The target was an Actinomycetes protein of the polyketide cyclase / dehydrase and lipid transport family, possibly a single domain of it.

Target sequence: MSPDATGQIEVSAAPAKVYALVSDPGALAGAATEYCGHRWLGGATGPAVGAKFRGSNRRGVRRWSTTVVITAADAGRRFAFDVKLGPIPVSRWEYVIEPAGDGCVVTESMWDQRPGWFTPLTVVATGVKDRSVTNRVNIGETLARLKSAVE

Its site had a hydrophobic helical face, made of W117, F118, P120, L121, V124 and A125. Beside it lay a strand and loop segment carrying L85, G86, P87 and I88, and a more polar strand region that included R54, R62 and S65.

The starting minibinder, 65 residues long: GLFRLTPEAAEALRSGRPLDRSSVRLEDGASVDAFLAAVERYREAVAEDGSDPEEAYEEFGFFPN

Structure prediction before any mutation:
Amino acid sequence: MSPDATGQIEVSAAPAKVYALVSDPGALAGAATEYCGHRWLGGATGPAVGAKFRGSNRRGVRRWSTTVVITAADAGRRFAFDVKLGPIPVSRWEYVIEPAGDGCVVTESMWDQRPGWFTPLTVVATGVKDRSVTNRVNIGETLARLKSAVE
Amino acid sequence: GLFRLTPEAAEALRSGRPLDRSSVRLEDGASVDAFLAAVERYREAVAEDGSDPEEAYEEFGFFPN
């Protein structure tokens, strides 16, 4: 399946350093545009497959929270997770980190998982009418901030 | 601009009470009917899942603070 939004950036830092940032919800919040905080759930203390956290998000005056379930935690190579609102799937996210020369190439991708009937509710909650356009911009900003943070 | 709920509508949504169409105002490009239908289906999904309704609705953050 092709992602609904994707972006890529070259980073002059080791794959492990990039992975440490993207796999740490607290650190990732500093680079993200909408995502701004987290709380681990169910006794989880760090990023492992199946671990869950509640993510806090904002856009202007709008705030919402989501449940994040980690689906891949391949150190230095790949970090992925699913995002839900209550029982409803929202999105799938993936960071792929590939060695390149003395650094790496980082690809951030997302897939919209929302059933069609759910979209209007998320538009009201977040203020975003075209999620693909907004996500592409957000991905680009996140990757640029990530690059700045690790270099 | 985009949609905002009145405090009364936000509280109705949070508490699972019926949401009155007149209490919801959406700007261009948004459908009140589609939004209300989505709220109803979400309430049904939460009930079917057995989730705590108050916890499930807190995730949307529609409430004024």

The binder's second helix lay against the target's helical face and reached P87, while its third helix met the target's S65, L85 and L121. Every structure and binding outcome here was computed, and none was measured. Each design was made from the parent sequence, meaning the best one up to that point.

## Design 1: position 60

The F60->I design's affinity was estimated to be higher than that of the parent sequence. In the binder's third helix, F60 had rested against the target's L85, F118 and L121. Isoleucine kept only L121, and binder E59 also lost its packing with target L85. A smaller hydrophobic side chain may have fitted more comfortably, but the contacts alone did not explain the gain. I60 was carried forward.

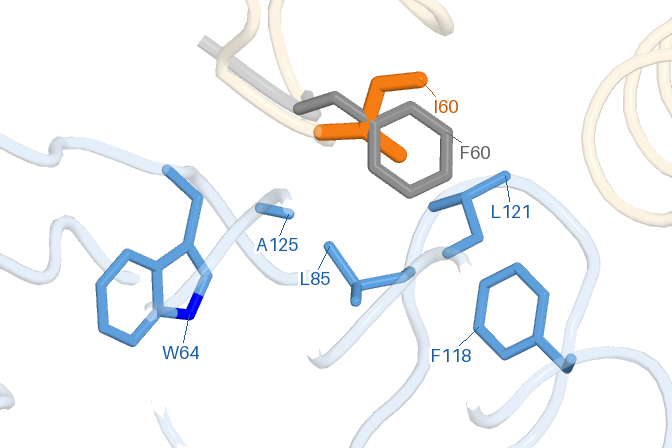
F60->I near target L85, F118 and L121, with the old side chain gray, the new one orange and target residues blue. In every panel, a dashed line is a polar contact in that particular model; the text counts only contacts that most of the models share.

## Design 2: positions 3 and 59

The design with F3->M and E59->R was one to drop, predicted to bind worse. Binder loop residue 3 exchanged a backbone hydrogen bond to target R62, and packing with V123 and K129, for contact with V124. In the third helix, position 59 lost its salt bridge to target R54 and its hydrogen bond to G86. New backbone hydrogen bonds, from binder R59 to target W64 and binder G61 to target R63, apparently did not compensate. Reversing a charge near an arginine was a plausible cost, though neither substitution was tested alone.

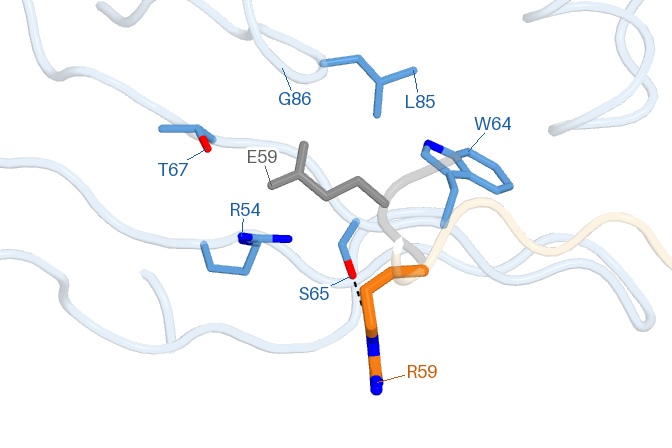
E59->R with target R54, W64, S65 and G86.

## Design 3: positions 55 and 59

With E55->D and E59->Q, the design probably bound better, according to the prediction. Both glutamates, in the binder's third helix, had formed salt bridges with target R54. The shorter D55 kept its bridge. Neutral Q59 gave up its own but still packed against the target's R54 and S65 and hydrogen-bonded to the backbone of S65 and G86. One acidic partner may have been enough for that arginine. Both substitutions were kept.

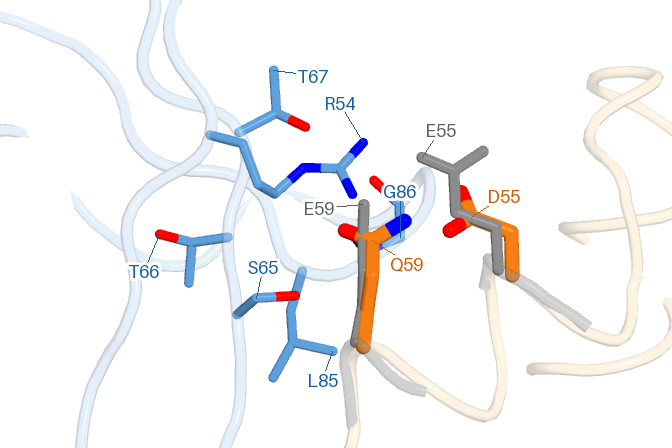
E55->D and E59->Q with target R54, S65 and G86.

## Design 4: positions 2, 38 and 62

The computed effect of L2->G, A38->S and F62->L was favorable for binding. In the binder's second helix, A38 had touched target W117 and L121. Serine hydrogen-bonded to the backbone of both and packed against P120 and L121, while binder V39 gained contact with L121. A small hydroxyl group can reach backbone atoms even on a greasy surface, which may have helped here.

In the binder's loops, G2 lost a marginal contact with target R62, and L62 kept target V124 and A125 but released L121. All three substitutions entered the parent sequence, their separate contributions unknown.

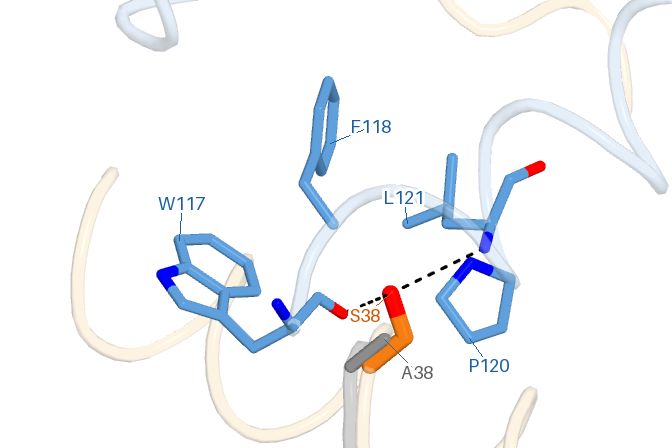
A38->S with target W117, F118, P120 and L121.

## Design 5: positions 29 and 45

Following G29->S and A45->R, predicted binding was greatly reduced, and the parent sequence stayed. Binder loop residue G29 had only grazed target K129, as A45 in the second helix had grazed target P87, I88 and W117. The new binder could not be placed reliably. A long, charged arginine may have suited that nonpolar corner poorly, or the loop may have needed glycine's flexibility.

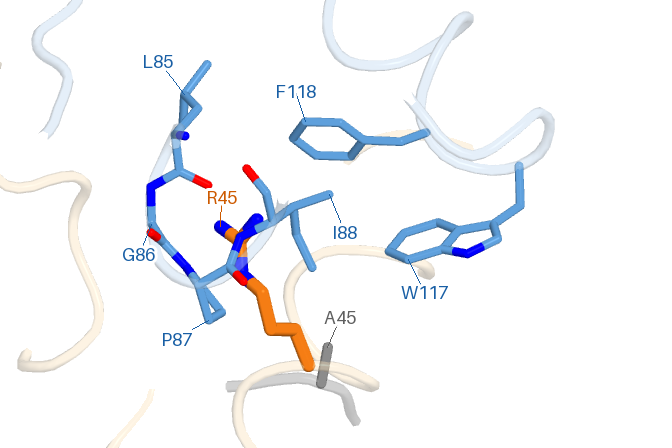
A45->R laid onto the parent's pose, near target P87, I88 and W117.

## Design 6: positions 38, 55 and 59

For S38->W, D55->E and Q59->N, the prediction read as a large loss in affinity. No dependable complex emerged, and the design was set aside. Glutamate at binder position 55 had been tolerated earlier, so suspicion fell on the others. Tryptophan removed the hydroxyl that had bonded to the target's helical backbone and added bulk, while asparagine shortened a side chain that had lain against target R54 and S65.

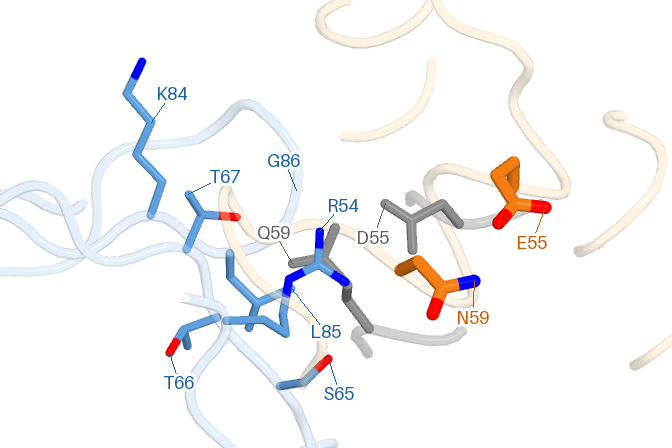
Q59->N and D55->E laid onto the parent's pose, near target R54, S65 and G86.

## Design 7: position 55

The D55->P design's affinity was estimated to be far below that of the parent sequence. The salt bridge to target R54 disappeared and the binder shifted. Its Q59 lost target R54 and the backbone pairing with S65, and its Y42 lost target P87. New contacts, from binder F3 to target R62 and V123 and from binder S38 to target F118, did not make up for this. Proline removed the charge and may also have distorted the third helix. D55 stayed.

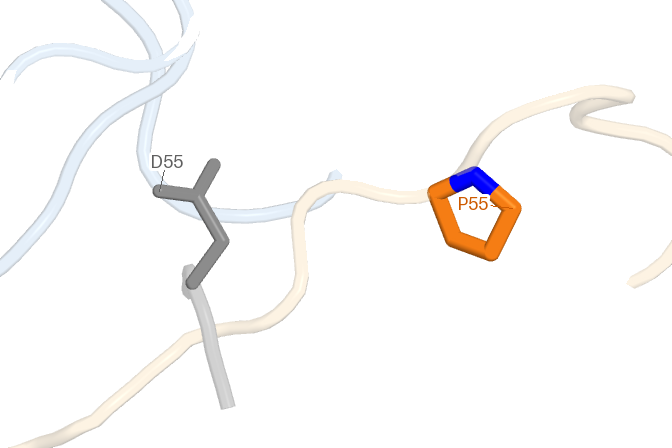
D55->P, with the old binder laid onto the new pose and no target residue near enough to draw.

## Design 8: positions 46 and 49

The design with V46->I and D49->E was a keeper, predicted to bind better. Both positions, in the binder's second helix, touched target P87 before and after. Each side chain grew by one carbon, perhaps covering the proline ring more fully, and glutamate generally favors a helix more than aspartate does. The unchanged contacts could not settle the reason. Both were carried forward.

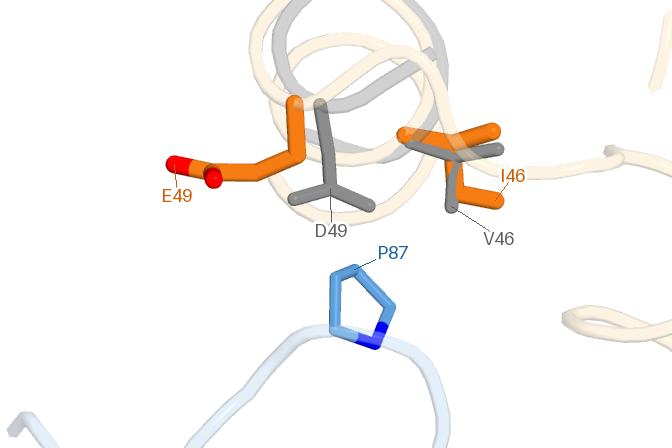
V46->I and D49->E beside target P87.

## Design 9: positions 27, 45 and 60

With E27->Q, A45->D and I60->K, the design probably bound far worse, as modelled. In the parent sequence, loop residue E27 had formed a salt bridge with target R62, and I60 by now touched both target L85 and L121. The substitutions neutralized E27 and put charges at two positions facing nonpolar surface. Any of these could have explained why no trustworthy arrangement was found, and none was kept.

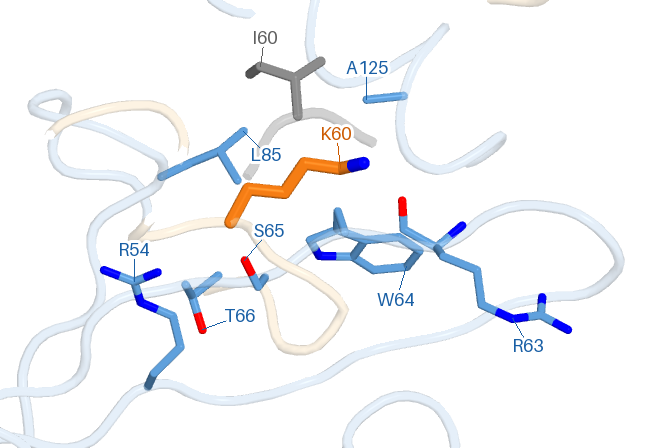
I60->K laid onto the parent's pose, near target W64, S65, L85 and A125.

## Design 10: positions 38 and 62

The computed effect of S38->W and L62->W was strongly unfavorable for binding. Binder S38 had sat close against the target's helical backbone, and binder L62 against target V124 and A125. With tryptophan at both, the binder's placement became uncertain, and the design was discarded. Crowding was a likely cause, consistent with design 6, although W38 was not isolated in either.

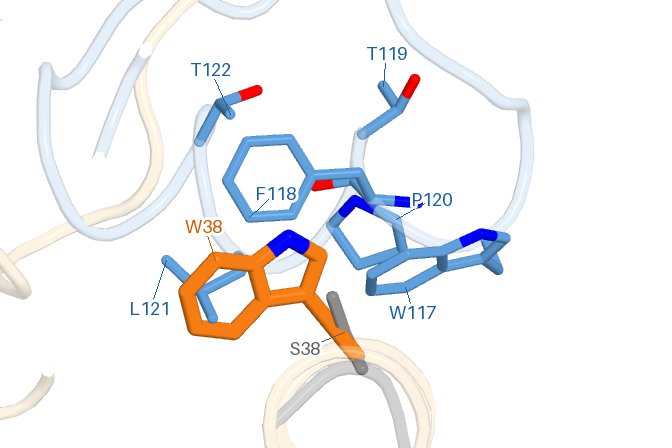
S38->W laid onto the parent's pose, near target W117, P120 and L121.

## Design 11: positions 41 and 60

Following R41->H and I60->V, modelled binding fell sharply. R41, in the binder's second helix, had lain against target W117, and I60 against target L85 and L121. Both replacements were shorter and may have failed to reach those partners, but the predicted complex was too uncertain to show this. The parent sequence was retained.

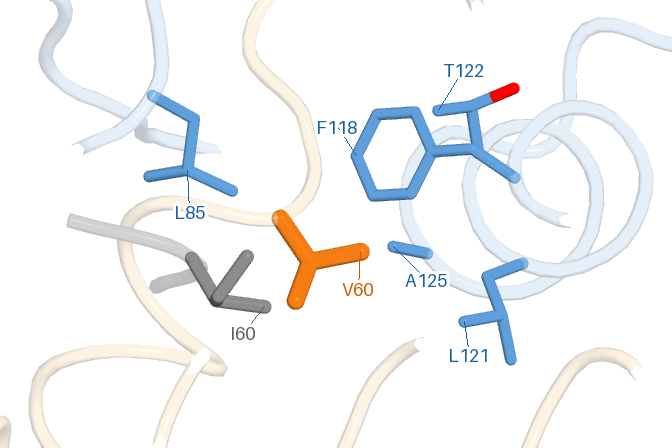
I60->V with target L85, F118, L121 and A125.

## Design 12: position 42

The prediction for Y42->L pointed to a large loss in affinity. From the binder's second helix, tyrosine had spanned two parts of the target, touching G86, P87 and I88 as well as F118 and L121. Leucine picked up W117 but lost G86 and F118. Elsewhere, binder E27 lost its salt bridge to target R62, and target L121 lost its hydrogen bond from binder S38 and its packing with binder V39. The tyrosine's reach seemed to help seat the whole interface, and Y42 stayed.

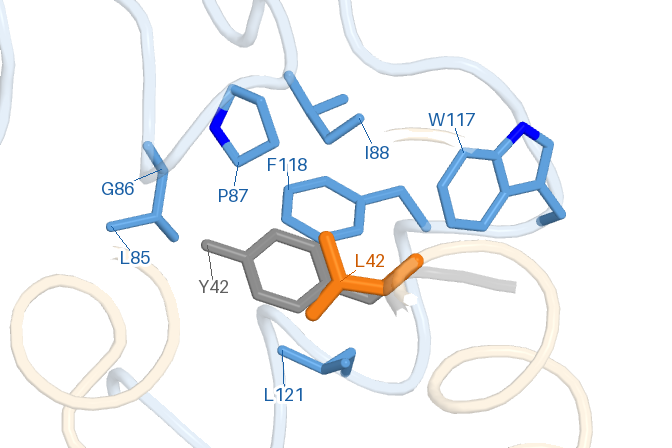
Y42->L with target G86, P87, I88, W117, F118 and L121.

## Design 13: position 38

The S38->N design's affinity was estimated to be much lower than that of the parent sequence. Asparagine still hydrogen-bonded to the backbone of target W117 and now packed against that residue, but lost P120 and L121. The binder moved, separating its L26, E27 and A34 from the target's V124, R62 and P120, respectively. This single substitution suggested that polarity was not enough and that the side chain also had to be small. Serine was retained.

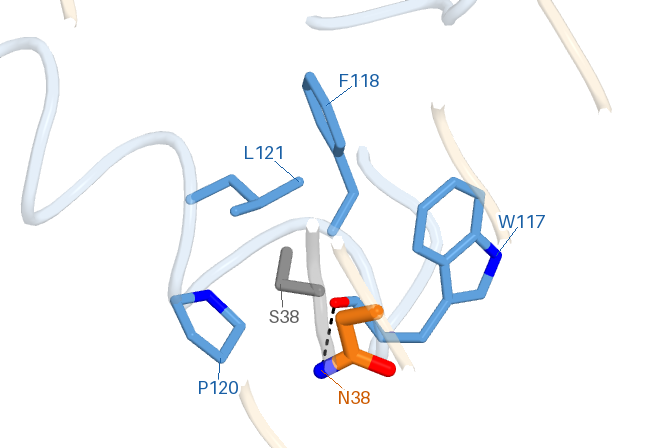
S38->N with target W117, F118, P120 and L121.

## Design 14: positions 35, 45 and 60

The design with F35->L, A45->I and I60->D was dropped, being predicted to bind far worse. It had no reliable position on the target. Binder F35, in the second helix, had covered target L121 and V124, and leucine offered less surface. Isoleucine added bulk near target P87, and aspartate put a charge where I60 had met target L85 and L121. That charge was a reasonable suspect, but the effects could not be separated.

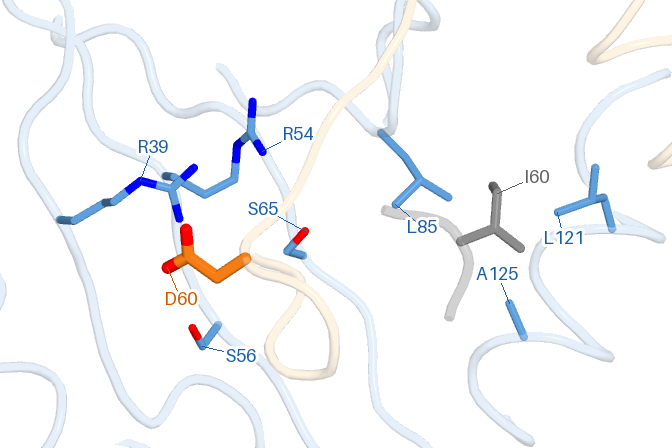
I60->D laid onto the parent's pose, near target R54, S65, L85 and L121.

## Design 15: positions 35 and 49

With F35->E and E49->H, the design probably bound much worse, by the computed estimate. No convincing complex formed in the model, and neither substitution was kept. Glutamate replaced a ring that had lain on target L121 and V124, where burying a charge would likely be costly. Histidine may also have disturbed the packing of binder position 49 against target P87.

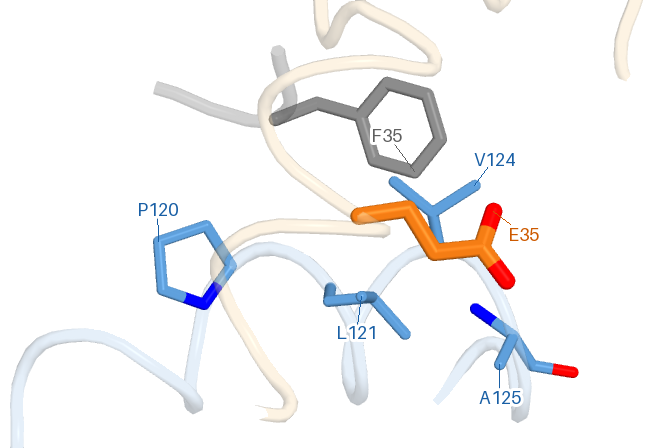
F35->E laid onto the parent's pose, near target P120, L121 and V124.

## Design 16: positions 27 and 49

The predicted effect of E27->F and E49->G was highly unfavorable for binding. Phenylalanine could not replace the salt bridge to target R62, and glycine left no side chain for target P87 and may have loosened the binder's second helix. These remained inferences, since the binder could not be positioned with confidence. Both glutamates stayed.

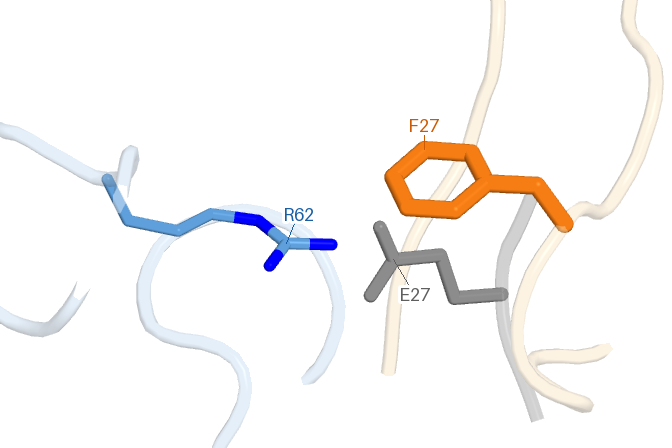
E27->F laid onto the parent's pose, beside target R62.

## Design 17: positions 27 and 45

Following E27->S and A45->P, computed binding was greatly weakened. Serine removed the charge that had paired with target R62. Alanine had made only glancing contact with the target, so any harm from proline more likely came from disrupting the binder's second helix. The model gave no dependable arrangement, and the parent sequence was unchanged.

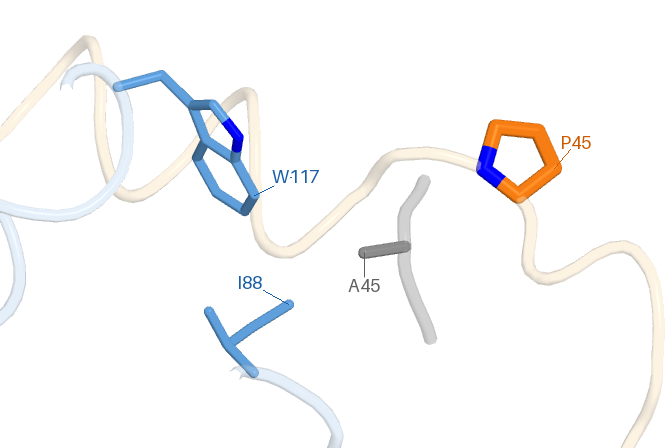
A45->P laid onto the parent's pose, near target I88 and W117.

## Design 18: positions 3, 27 and 55

For F3->Y, E27->Q and D55->Y, the model indicated a steep loss in affinity. Binder F3 had rested on target R62 and V124, while binder E27 and D55 had paired with target R62 and R54. Removing both salt bridges at once seemed a likelier cause than adding a hydroxyl at position 3, though the new contacts were too uncertain to read. The design was not kept.

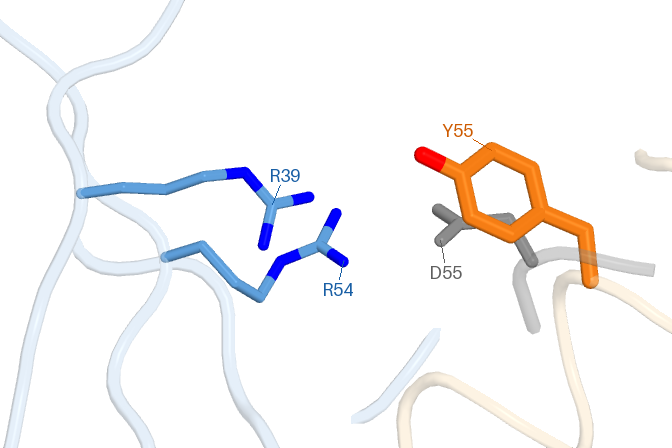
D55->Y laid onto the parent's pose, near target R39 and R54.

## Design 19: positions 35, 41 and 60

With F35->I, R41->N and I60->Q, affinity was estimated to be far lower than that of the parent sequence. Together the original residues had covered the target's L85, W117, L121 and V124. Smaller or more polar replacements presumably matched that hydrophobic surface less well, and no credible binding position was found. None was carried forward.

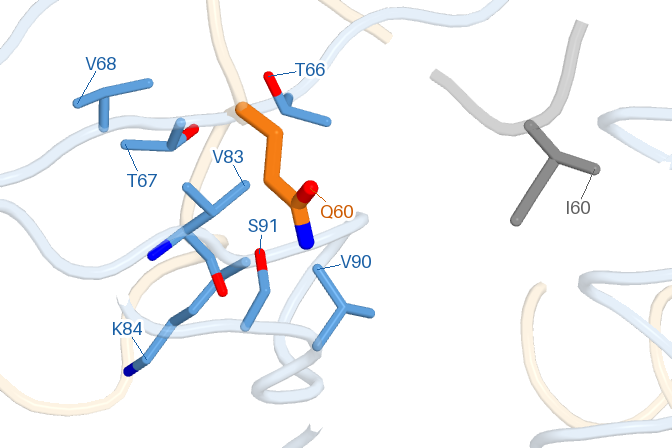
I60->Q laid onto the parent's pose, near target T66, T67, V83 and K84.

## The final design and the target's preferences

The best sequence overall came from design 8: GGFRLTPEAAEALRSGRPLDRSSVRLEDGASVDAFLASVERYREAIAEEGSDPEDAYEQIGLFPN

It carried L2->G, A38->S, V46->I, D49->E, E55->D, E59->Q, F60->I and F62->L. It was predicted to bind far better than the starting design, with a confidently modelled interface.

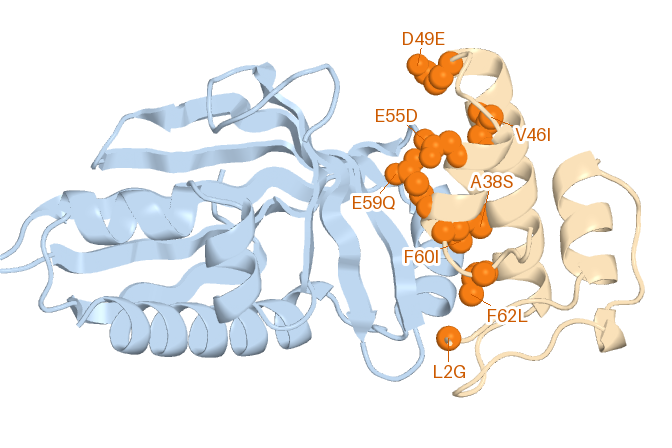
The final complex, with the target pale blue, the binder pale orange and side chains that differ from the start as orange spheres.

The predictions favored hydrophobic cover for the target's helical face and neighboring L85, supplied by binder F35, V39, I60 and L62, with binder R41 against target W117. Single substitutions gave the clearest lessons. At binder position 60, isoleucine was preferred to phenylalanine. At 42, a tyrosine spanning the target's P87 region and helix was much preferred to leucine. At 38, a small serine bonding to the target's backbone was much preferred to asparagine, and at 55, aspartate to proline.

Around this core, the predictions favored acidic binder residues at 27 and 55, facing target R62 and R54. They also favored a glutamine at 59 that kept the backbone pairing with target S65, and binder I46 and E49 against target P87, although these came from combined substitutions.

The predictions disfavored designs with bulk at binder position 38, charged or polar residues at 35 or 60, proline in the contacting helices, or loss of the acid at 27. Every design that replaced binder F35, R41 or A45 also fared much worse, but always alongside other substitutions, so the evidence for keeping each of them was suggestive only.